# Nanobody variants against a putative pterin-4-alpha-carbinolamine dehydratase

The target, a putative pterin-4-alpha-carbinolamine dehydratase from Betaproteobacteria: MSKPNTLAQDFDFAKVLPEWRVNLDTQELERVFVFKDFKRAFEFMTLCADFAEQLDHHPDWSNAWNKVSVRLSTHSMKALTELDITMACTMDQFALKVSA

The starting nanobody, numbered sequentially rather than by an antibody scheme: DVQLVESGGGLVQAGGSLRLSCAASGFTSKVLGDYWGRQAPGKGREWVSDILAFDGRTYYASSVKGRFTISRDNAKNTLYLQMNNLKPEDTALYYCVKTYYDSGSNTNIVWGQGTQVTVSS

Predicted structure:
């Protein structure tokens, strides 16, 4: 049984996730991904969906044409956790792969 | 000046194994992750496997899951792909890719030139 680890109080979000917005009041990570077209955006979402199932941690997200708006949080912990960081880093890597 | 050099490719019979290596040199930037891709003649690129720098989590394409294993040796700055139970459809040019953040927090990607894997039936 996997349990998410809490983050250190001094975790440096800007160093690890420079392109994500951190809302500590709501305990959410936010980013909008913009792609060349819908096909690239959907390919990104398809990769992310498969990974989210493997991680058992899913984003709150929406898609409008070439944009994917993402919010990440760990509701059961009422805090950001390592799972949120892992998912955000993975989404950053997948966006680079799809846009390559 | 970052360079990636793949090695370990070759000709192998179906059912065989190969271990690919990707040595990185000149790399001092903050790594986001590494991955292996492949491209068969006349086909598009296929992503094979990823490994994140943050926590070492791995991801595999369904076509290789259970047969291939990605790993990284940080002391040697080397990425590996262990390929078992190889099939003719695994024949491709295999290349490693490194993603990273530069000093200005911009994302960057660097490619190796690839190593050929040929699986005979």

Every statement about binding rests on a predicted interface score, and structures and outcomes alike are computed, not measured.

1. The starting nanobody is the first template. Its Lys30, in CDR1, rests against target Lys15 and hydrogen-bonds to that residue's backbone, while its Phe54, in CDR2, covers target Phe11, Ile85 and Cys89. What do p.Lys30Gly and p.Phe54Ser do together? Prediction: The design is far inferior by the score, and no reliable binding pose emerges. Uncovering a hydrophobic patch and losing a hydrogen bond could both contribute, but their effects cannot be separated here. The template stays.

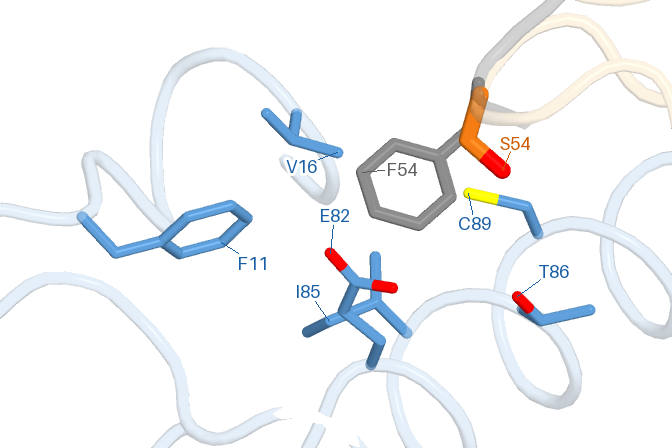
The p.Phe54Ser edit is overlaid on the template's pose, with the old side chain gray, the new one orange, and target residues including Phe11, Ile85 and Cys89 blue. These views use one predicted model apiece and draw its polar contacts as dashes; some don't hold up in repeat predictions, and the text doesn't count them.

2. Binder Asp50, in CDR2, hydrogen-bonds to target Gln93 and forms a salt bridge with target Lys97; binder Lys30 meets target Lys15. How does p.Lys30Leu with p.Asp50Arg fare? Prediction: The calculation strongly disfavors the pair and cannot place the binder with confidence. Arginine would put a positive charge beside Lys97, so repulsion is plausible, although the leucine may share the blame. Neither edit is kept.

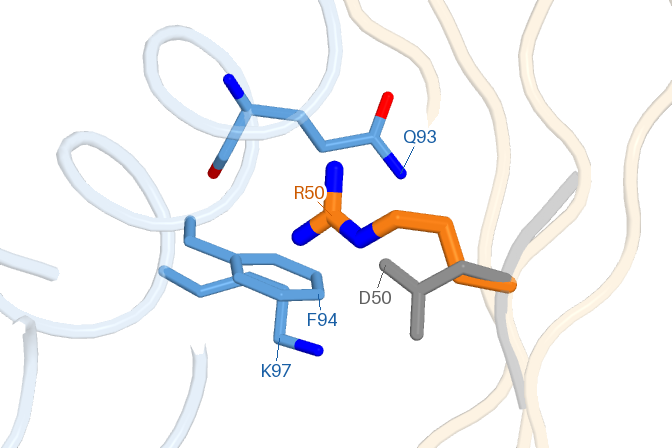
The p.Asp50Arg edit is overlaid on the template's pose beside target Gln93, Phe94 and Lys97.

3. Binder Phe54 sits on target Phe11, Ile85 and Cys89. What happens when p.Phe54Tyr adds a hydroxyl to its ring? Prediction: The modelled interaction gets stronger. Tyr54 keeps those contacts, also lies against target Val16 and Glu82, and hydrogen-bonds to Glu82. Tyrosine probably suits this site because its ring covers the nonpolar surface while its hydroxyl reaches a neighboring carboxylate. This design becomes the template.

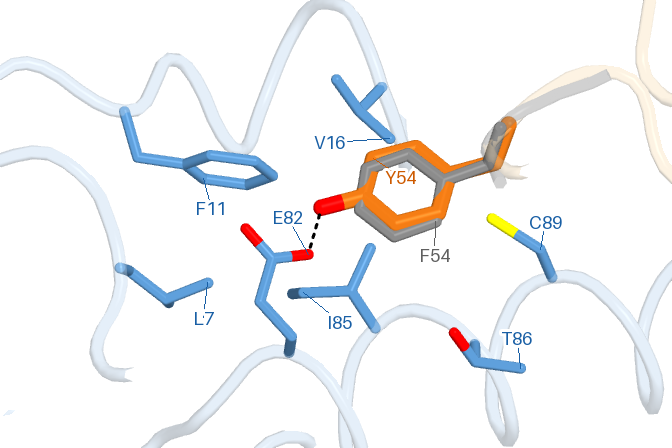
The p.Phe54Tyr edit is shown among target Phe11, Val16, Glu82, Ile85 and Cys89.

4. In this template, binder Lys30 only grazes target Lys15. What is the effect of p.Lys30Gly alone? Prediction: It is expected to impair binding severely. Gly30 has no lasting contact with the target, the binder shifts, and its Arg57 comes away from target Phe51. So faint an original contact hardly explains the loss; glycine's flexibility may instead unsettle CDR1. Lys30 stays.

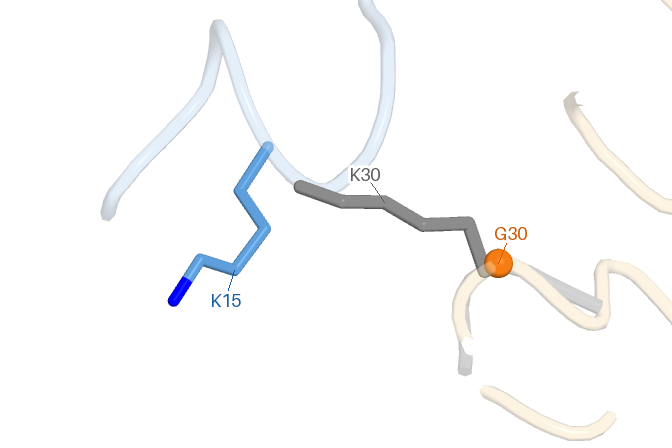
The p.Lys30Gly edit is shown with target Lys15.

5. Binder Tyr101, in CDR3, lies against target Pro18 and hydrogen-bonds to target Asp92. How does p.Tyr101Arg, which offers that aspartate a positive charge, compare? Prediction: The design is much inferior by the score, with no dependable docking arrangement. Arginine could pair with a carboxylate in principle, but its flexible chain probably cannot replace a flat ring seated on proline. Tyr101 is retained.

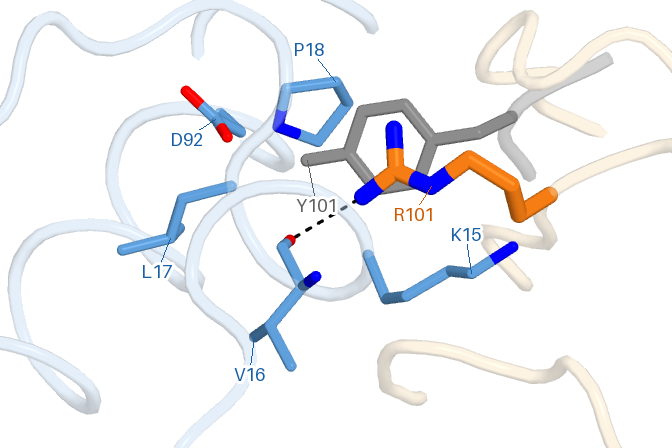
The p.Tyr101Arg edit appears near target Val16, Leu17, Pro18 and Asp92.

6. Binder Tyr54 covers the target's Phe11 patch and bonds to its Glu82, while binder Thr99, in CDR3, touches target Leu96. What follows from p.Tyr54Phe with p.Thr99Leu? Prediction: The modelled interaction gets far weaker, and the pose becomes uncertain. The first edit undoes the gain of design 3, leaving Leu99 as the only difference from the starting nanobody. Since that nanobody does dock, leucine appears to carry its own cost, perhaps through bulk or the missing hydroxyl. Both edits are dropped.

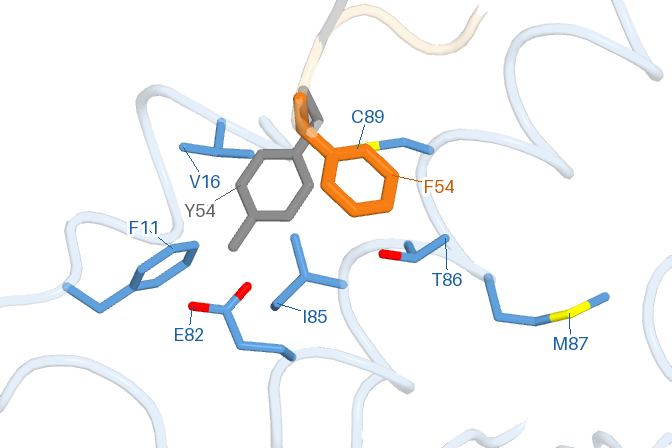
The p.Tyr54Phe edit is placed on the template's pose among target Phe11, Glu82, Ile85 and Cys89.

7. Binder Tyr59, in CDR2, contacts target Asp50, Phe51, Gln54 and Phe94, with a hydrogen bond to that aspartate. What does p.Tyr59Phe change? Prediction: The edit is strongly disfavored by the calculation. Phe59 touches the same residues but cannot make the hydrogen bond, and the binder's own Asp50 loses its bond to target Gln93. With the ring's contacts preserved, the hydroxyl is the likely source of the difference. Tyr59 stays.

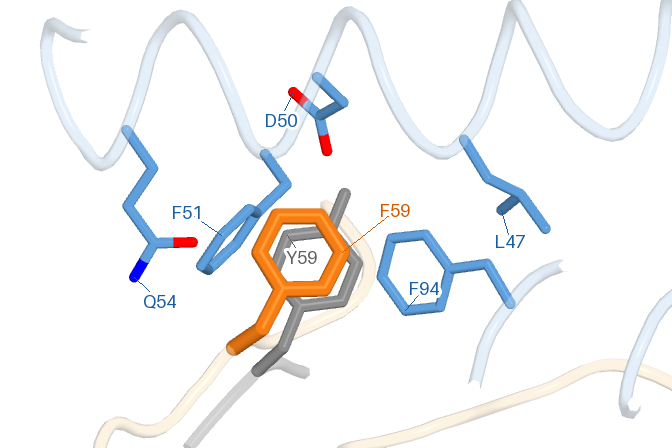
The p.Tyr59Phe edit is shown against target Asp50, Phe51, Gln54 and Phe94.

8. Binder Tyr54 spans target Phe11, Val16, Ile85 and Cys89 and bonds to target Glu82. How does the small, nonpolar side chain of p.Tyr54Val serve here? Prediction: The edit is predicted to impair binding greatly, and no trustworthy complex results. Valine is probably too short to cover the patch, and its side chain offers Glu82 no hydrogen bond. The template is unchanged.

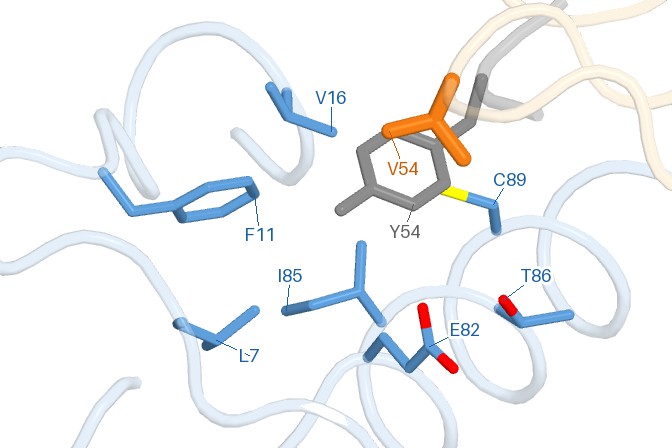
The p.Tyr54Val edit appears with target Phe11, Val16, Glu82, Ile85 and Cys89.

9. In CDR2, binder Asp55 touches and hydrogen-bonds to target Thr86, and binder Arg57 leans on target Phe51 and Leu55. What comes of making both aromatic with p.Asp55Tyr and p.Arg57Trp? Prediction: By the score, this design is far inferior, and its position on the target is unresolved. Two large rings may crowd the loop, or the bond to Thr86 may be missed; neither edit can be singled out. Both are set aside.

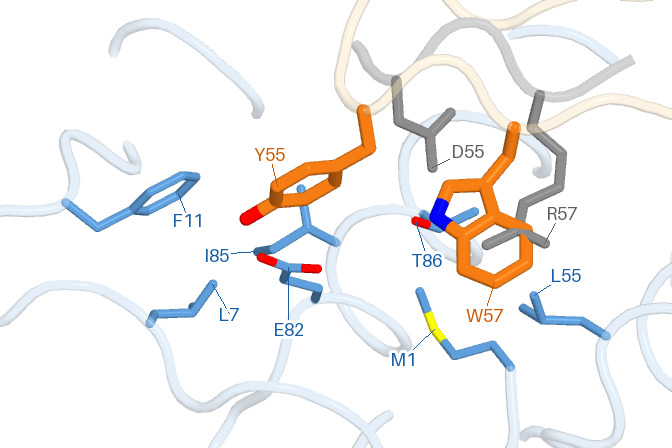
The p.Asp55Tyr and p.Arg57Trp edits are shown near target Leu55, Glu82, Ile85 and Thr86.

10. Binder Asn106, in CDR3, makes only a glancing contact with target Glu19. What does p.Asn106Thr do? Prediction: The design is superior by the score. Thr106 has no consistent target contact, but binder Thr99 gains a hydrogen bond to target Gln93. The benefit therefore seems indirect: threonine, branched close to the backbone, may steady CDR3 in a shape that positions other residues well. This design, carrying Tyr54 and Thr106, becomes the template.

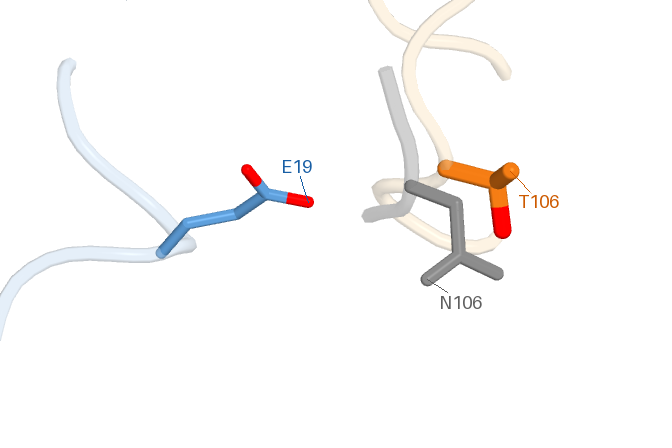
The p.Asn106Thr edit is shown with target Glu19.

11. Binder Tyr35, in CDR1, lies along target Lys97, while binder Tyr59 bonds to target Asp50 and touches target Phe51 and Phe94. How do p.Tyr35Arg and p.Tyr59Arg fare together? Prediction: The modelled interaction becomes much weaker, with no convincing pose. Arg35 might repel Lys97, and Arg59 might fit the two phenylalanines poorly despite the nearby negative charge. Either could be responsible, and both tyrosines stay.

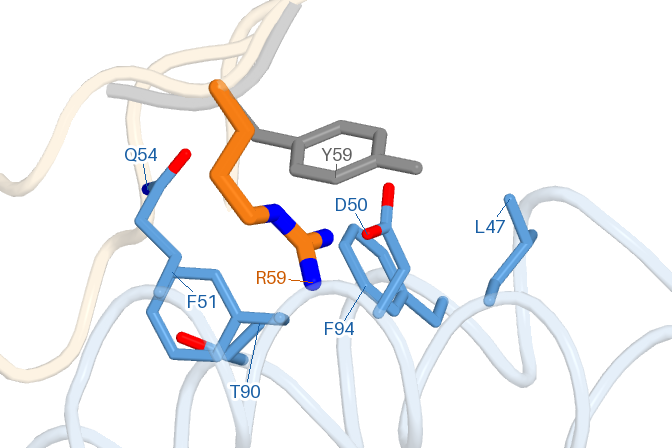
The p.Tyr59Arg edit is overlaid on the template's pose near target Asp50, Phe51 and Phe94.

12. Binder Tyr54 occupies the patch beside target Glu82, and binder Ser105, in CDR3, touches target Pro18. What is the result of enlarging both with p.Tyr54Trp and p.Ser105Phe? Prediction: The pair is heavily disfavored by the calculation, which finds no secure placement for the binder. Either ring could be too bulky for its site, so this design gives no separate verdict on tryptophan. Neither edit is carried forward.

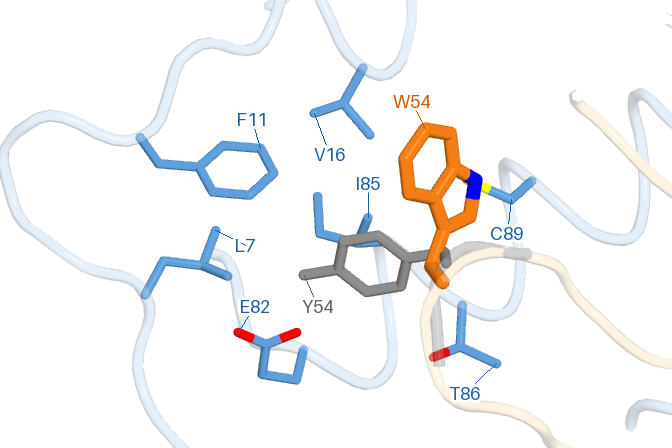
The p.Tyr54Trp edit is placed on the template's pose among target Phe11, Val16, Glu82 and Ile85.

13. With Thr106 in the template, binder Lys30 still only brushes target Lys15. How does p.Lys30Gly behave in this setting? Prediction: As in design 4, it is expected to impair binding sharply. Gly30 holds no stable contact, binder Thr58 loses its backbone hydrogen bond to target Gln54, and binder Ser105 leaves target Pro18. These losses in other loops suggest that position 30 influences how the whole binder sits. Lys30 is kept.

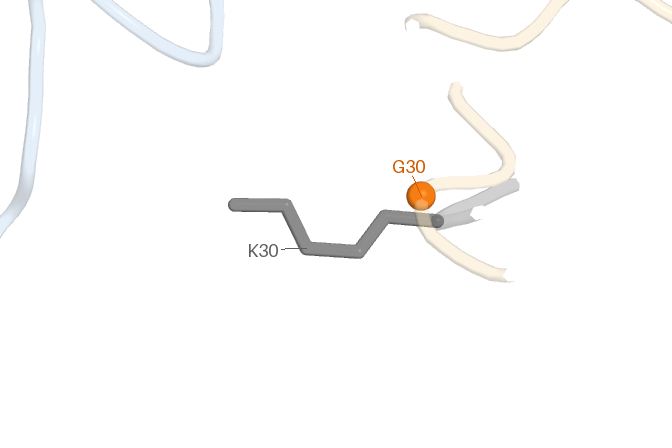
The p.Lys30Gly edit is shown with the template laid onto the new pose and no target residue near enough to draw.

14. Binder Tyr101 reaches both target Pro18 and target Asp92. What happens when p.Tyr101Ala trims its side chain to a methyl group? Prediction: The design is markedly inferior by the score and lacks a well-defined binding mode. Together with design 5, this suggests that the site needs tyrosine's combination of ring and hydroxyl, though neither design separates those features. The template stands.

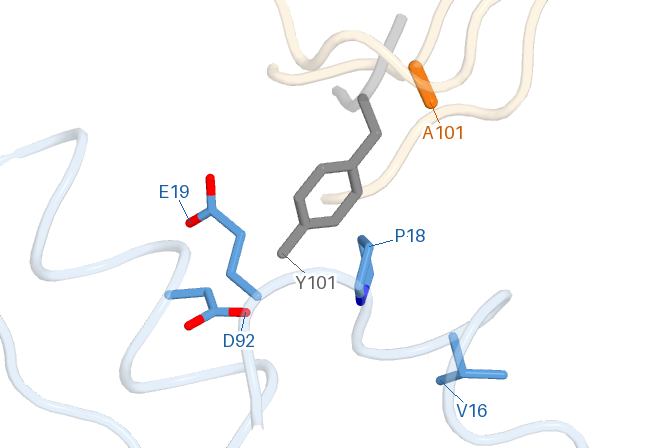
The p.Tyr101Ala edit is overlaid on the template's pose beside target Val16, Pro18, Glu19 and Asp92.

15. Binder Ser105 rests on target Pro18, and aromatic rings often stack on proline. What does p.Ser105Phe do alone? Prediction: The modelled interaction gets far weaker, and no credible pose remains. This part of CDR3 probably lacks room for a ring. The edit could by itself account for design 12, leaving the effect of Trp54 unknown. Ser105 remains in the template.

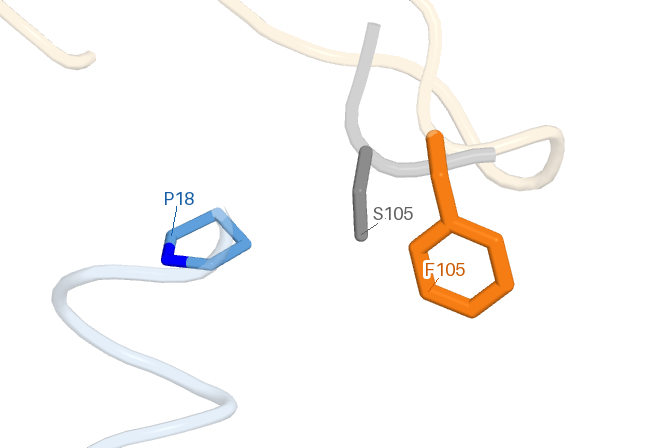
The p.Ser105Phe edit is placed on the template's pose next to target Pro18.

16. Binder Tyr59 bonds to target Asp50 and lies against target Phe51 and Phe94. How does p.Tyr59Phe fare alongside Thr106? Prediction: The calculation again disfavors it by a wide margin. Phe59 touches only target Phe51 and Gln54. Binder Gly33 loses its backbone bond to target Gln93, and binder Trp47 and Asp55 lose their packing against target Val98 and Thr86, respectively. The hydroxyl plausibly keeps the wider interface aligned, and Tyr59 is retained.

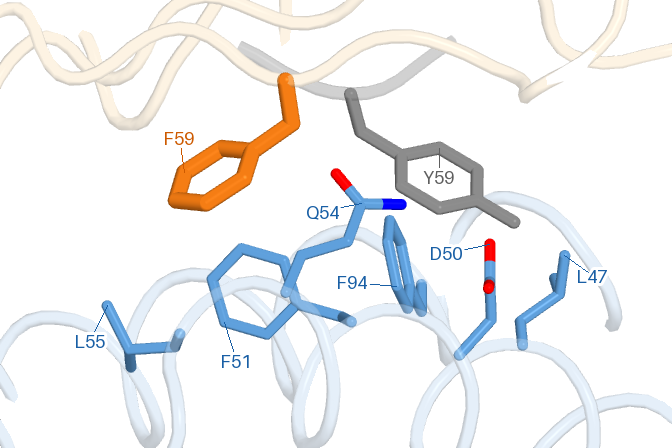
The p.Tyr59Phe edit appears among target Asp50, Phe51, Gln54 and Phe94.

17. Binder Arg57 lies across target Phe51, Leu55 and Thr86, and binder Ser105 meets target Pro18. What follows from shrinking both with p.Arg57Ser and p.Ser105Gly? Prediction: The pair is predicted to improve binding. Ser57 only skims target Phe51 and Thr86, and Gly105 lightly touches target Pro18 and Glu19. Binder Leu52 trades its contact with target Thr86 for one with Gln93. Thinner contacts do not readily explain a gain, though smaller residues may let the loops settle more comfortably. Neither edit can be credited alone, and both enter the template.

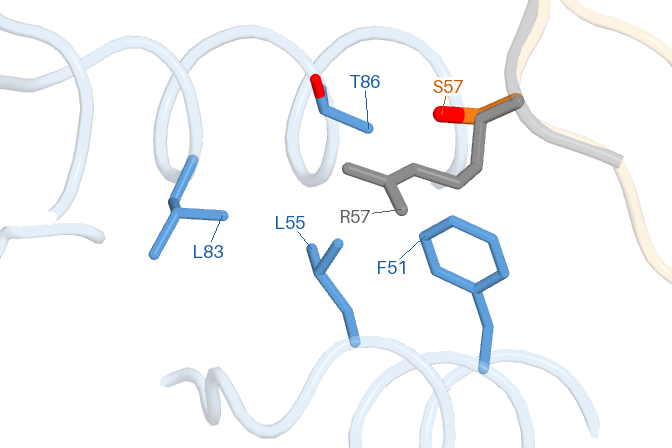
The p.Arg57Ser edit is shown with target Phe51, Leu55, Leu83 and Thr86.

18. Binder Tyr54 still covers target Phe11, Val16, Ile85 and Cys89 and bonds to target Glu82. What does restoring the starting residue with p.Tyr54Phe do? Prediction: The design is far inferior by the score and cannot be docked reliably. Losing the bond to Glu82 is the likely cause, in agreement with design 3. The contacts do not explain why phenylalanine supports a pose in the starting nanobody but not here. Tyr54 stays.

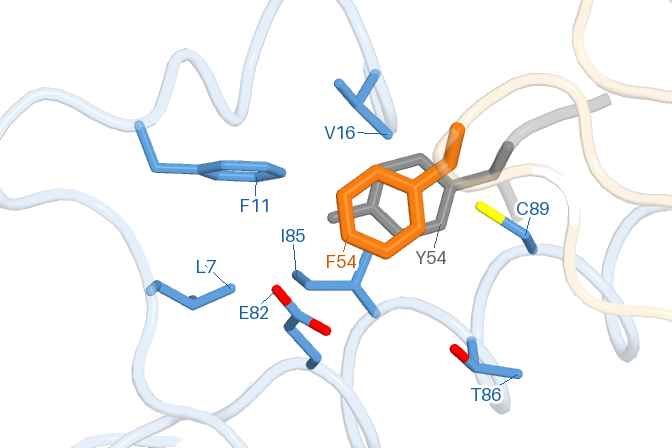
The p.Tyr54Phe edit appears beside target Phe11, Val16, Glu82, Ile85 and Cys89.

19. Binder Gly33, in CDR1, hydrogen-bonds through its backbone to target Gln93, while binder Tyr54 links the target's hydrophobic patch to Glu82. How does p.Gly33Val with p.Tyr54Phe compare? Prediction: The modelled interaction is much weaker, and the binder finds no settled position. Valine might crowd the backbone's approach to Gln93, but p.Tyr54Phe alone already has this outcome, so valine's contribution is unknown. Neither edit is kept.

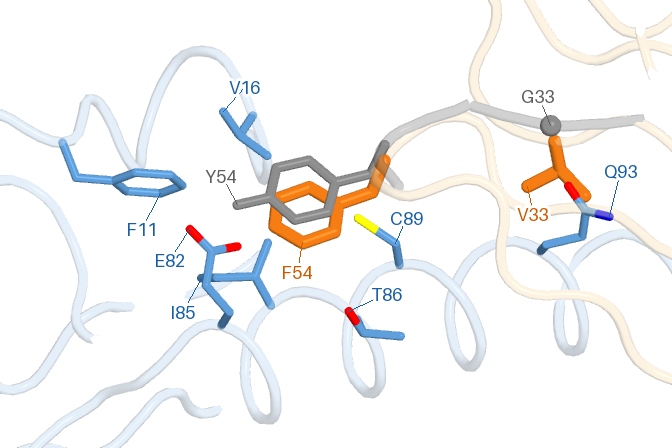
The p.Gly33Val and p.Tyr54Phe edits are overlaid on the template's pose with target Phe11, Glu82, Cys89 and Gln93.

The best design overall is design 17, which carries p.Phe54Tyr, p.Arg57Ser, p.Ser105Gly and p.Asn106Thr. It is far superior to the starting nanobody by the score, and its interface is predicted with confidence.

Its sequence: DVQLVESGGGLVQAGGSLRLSCAASGFTSKVLGDYWGRQAPGKGREWVSDILAYDGSTYYASSVKGRFTISRDNAKNTLYLQMNNLKPEDTALYYCVKTYYDSGGTTNIVWGQGTQVTVSS

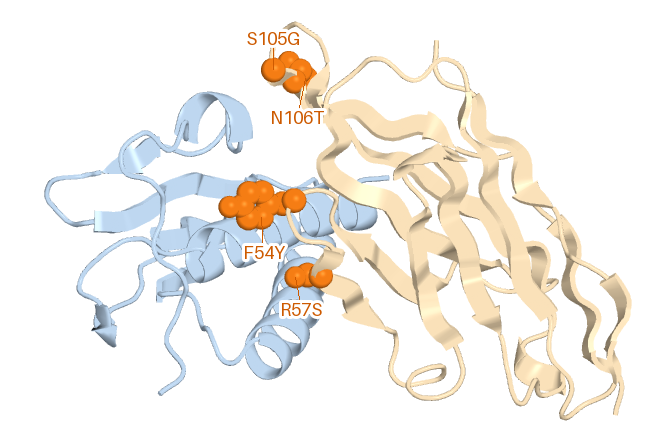
The whole complex is shown with the target pale blue, the binder pale orange, and side chains that differ from the start as orange spheres.

Against this target, the predictions favor three binder tyrosines that each combine nonpolar contact with a hydrogen bond to a carboxylate. Tyr54 covers target Phe11, Val16, Ile85 and Cys89 and bonds to Glu82. Tyr59 lies on target Phe51 and Phe94 and bonds to target Asp50. Tyr101 meets target Pro18 and bonds to Asp92. At positions 54 and 59, even removing the hydroxyl is strongly disfavored.

In the modelled complex, target Gln93 forms hydrogen bonds with binder Asp50, Thr99 and the backbone of Gly33 and Asp34, with binder Leu32 and Leu52 packed alongside. Target Lys97 pairs with binder Asp50 and lies against binder Tyr35 and Trp47. This argues for an acid at binder position 50, a small polar residue at 99, an aromatic ring at 35 and glycine at 33, although edits there come only in pairs and the evidence is less direct.

Elsewhere on the binder, the predictions favor lysine over glycine at 30, threonine over asparagine at 106, and small residues at 57 and 105 taken together. Positions 30 and 106 show that a residue with little target contact can still matter. The calculation argues against replacing any of the three tyrosines, against a bulky ring at 105 and, more tentatively, against positive charge facing target Lys97 or large aromatics at both 55 and 57 of the binder.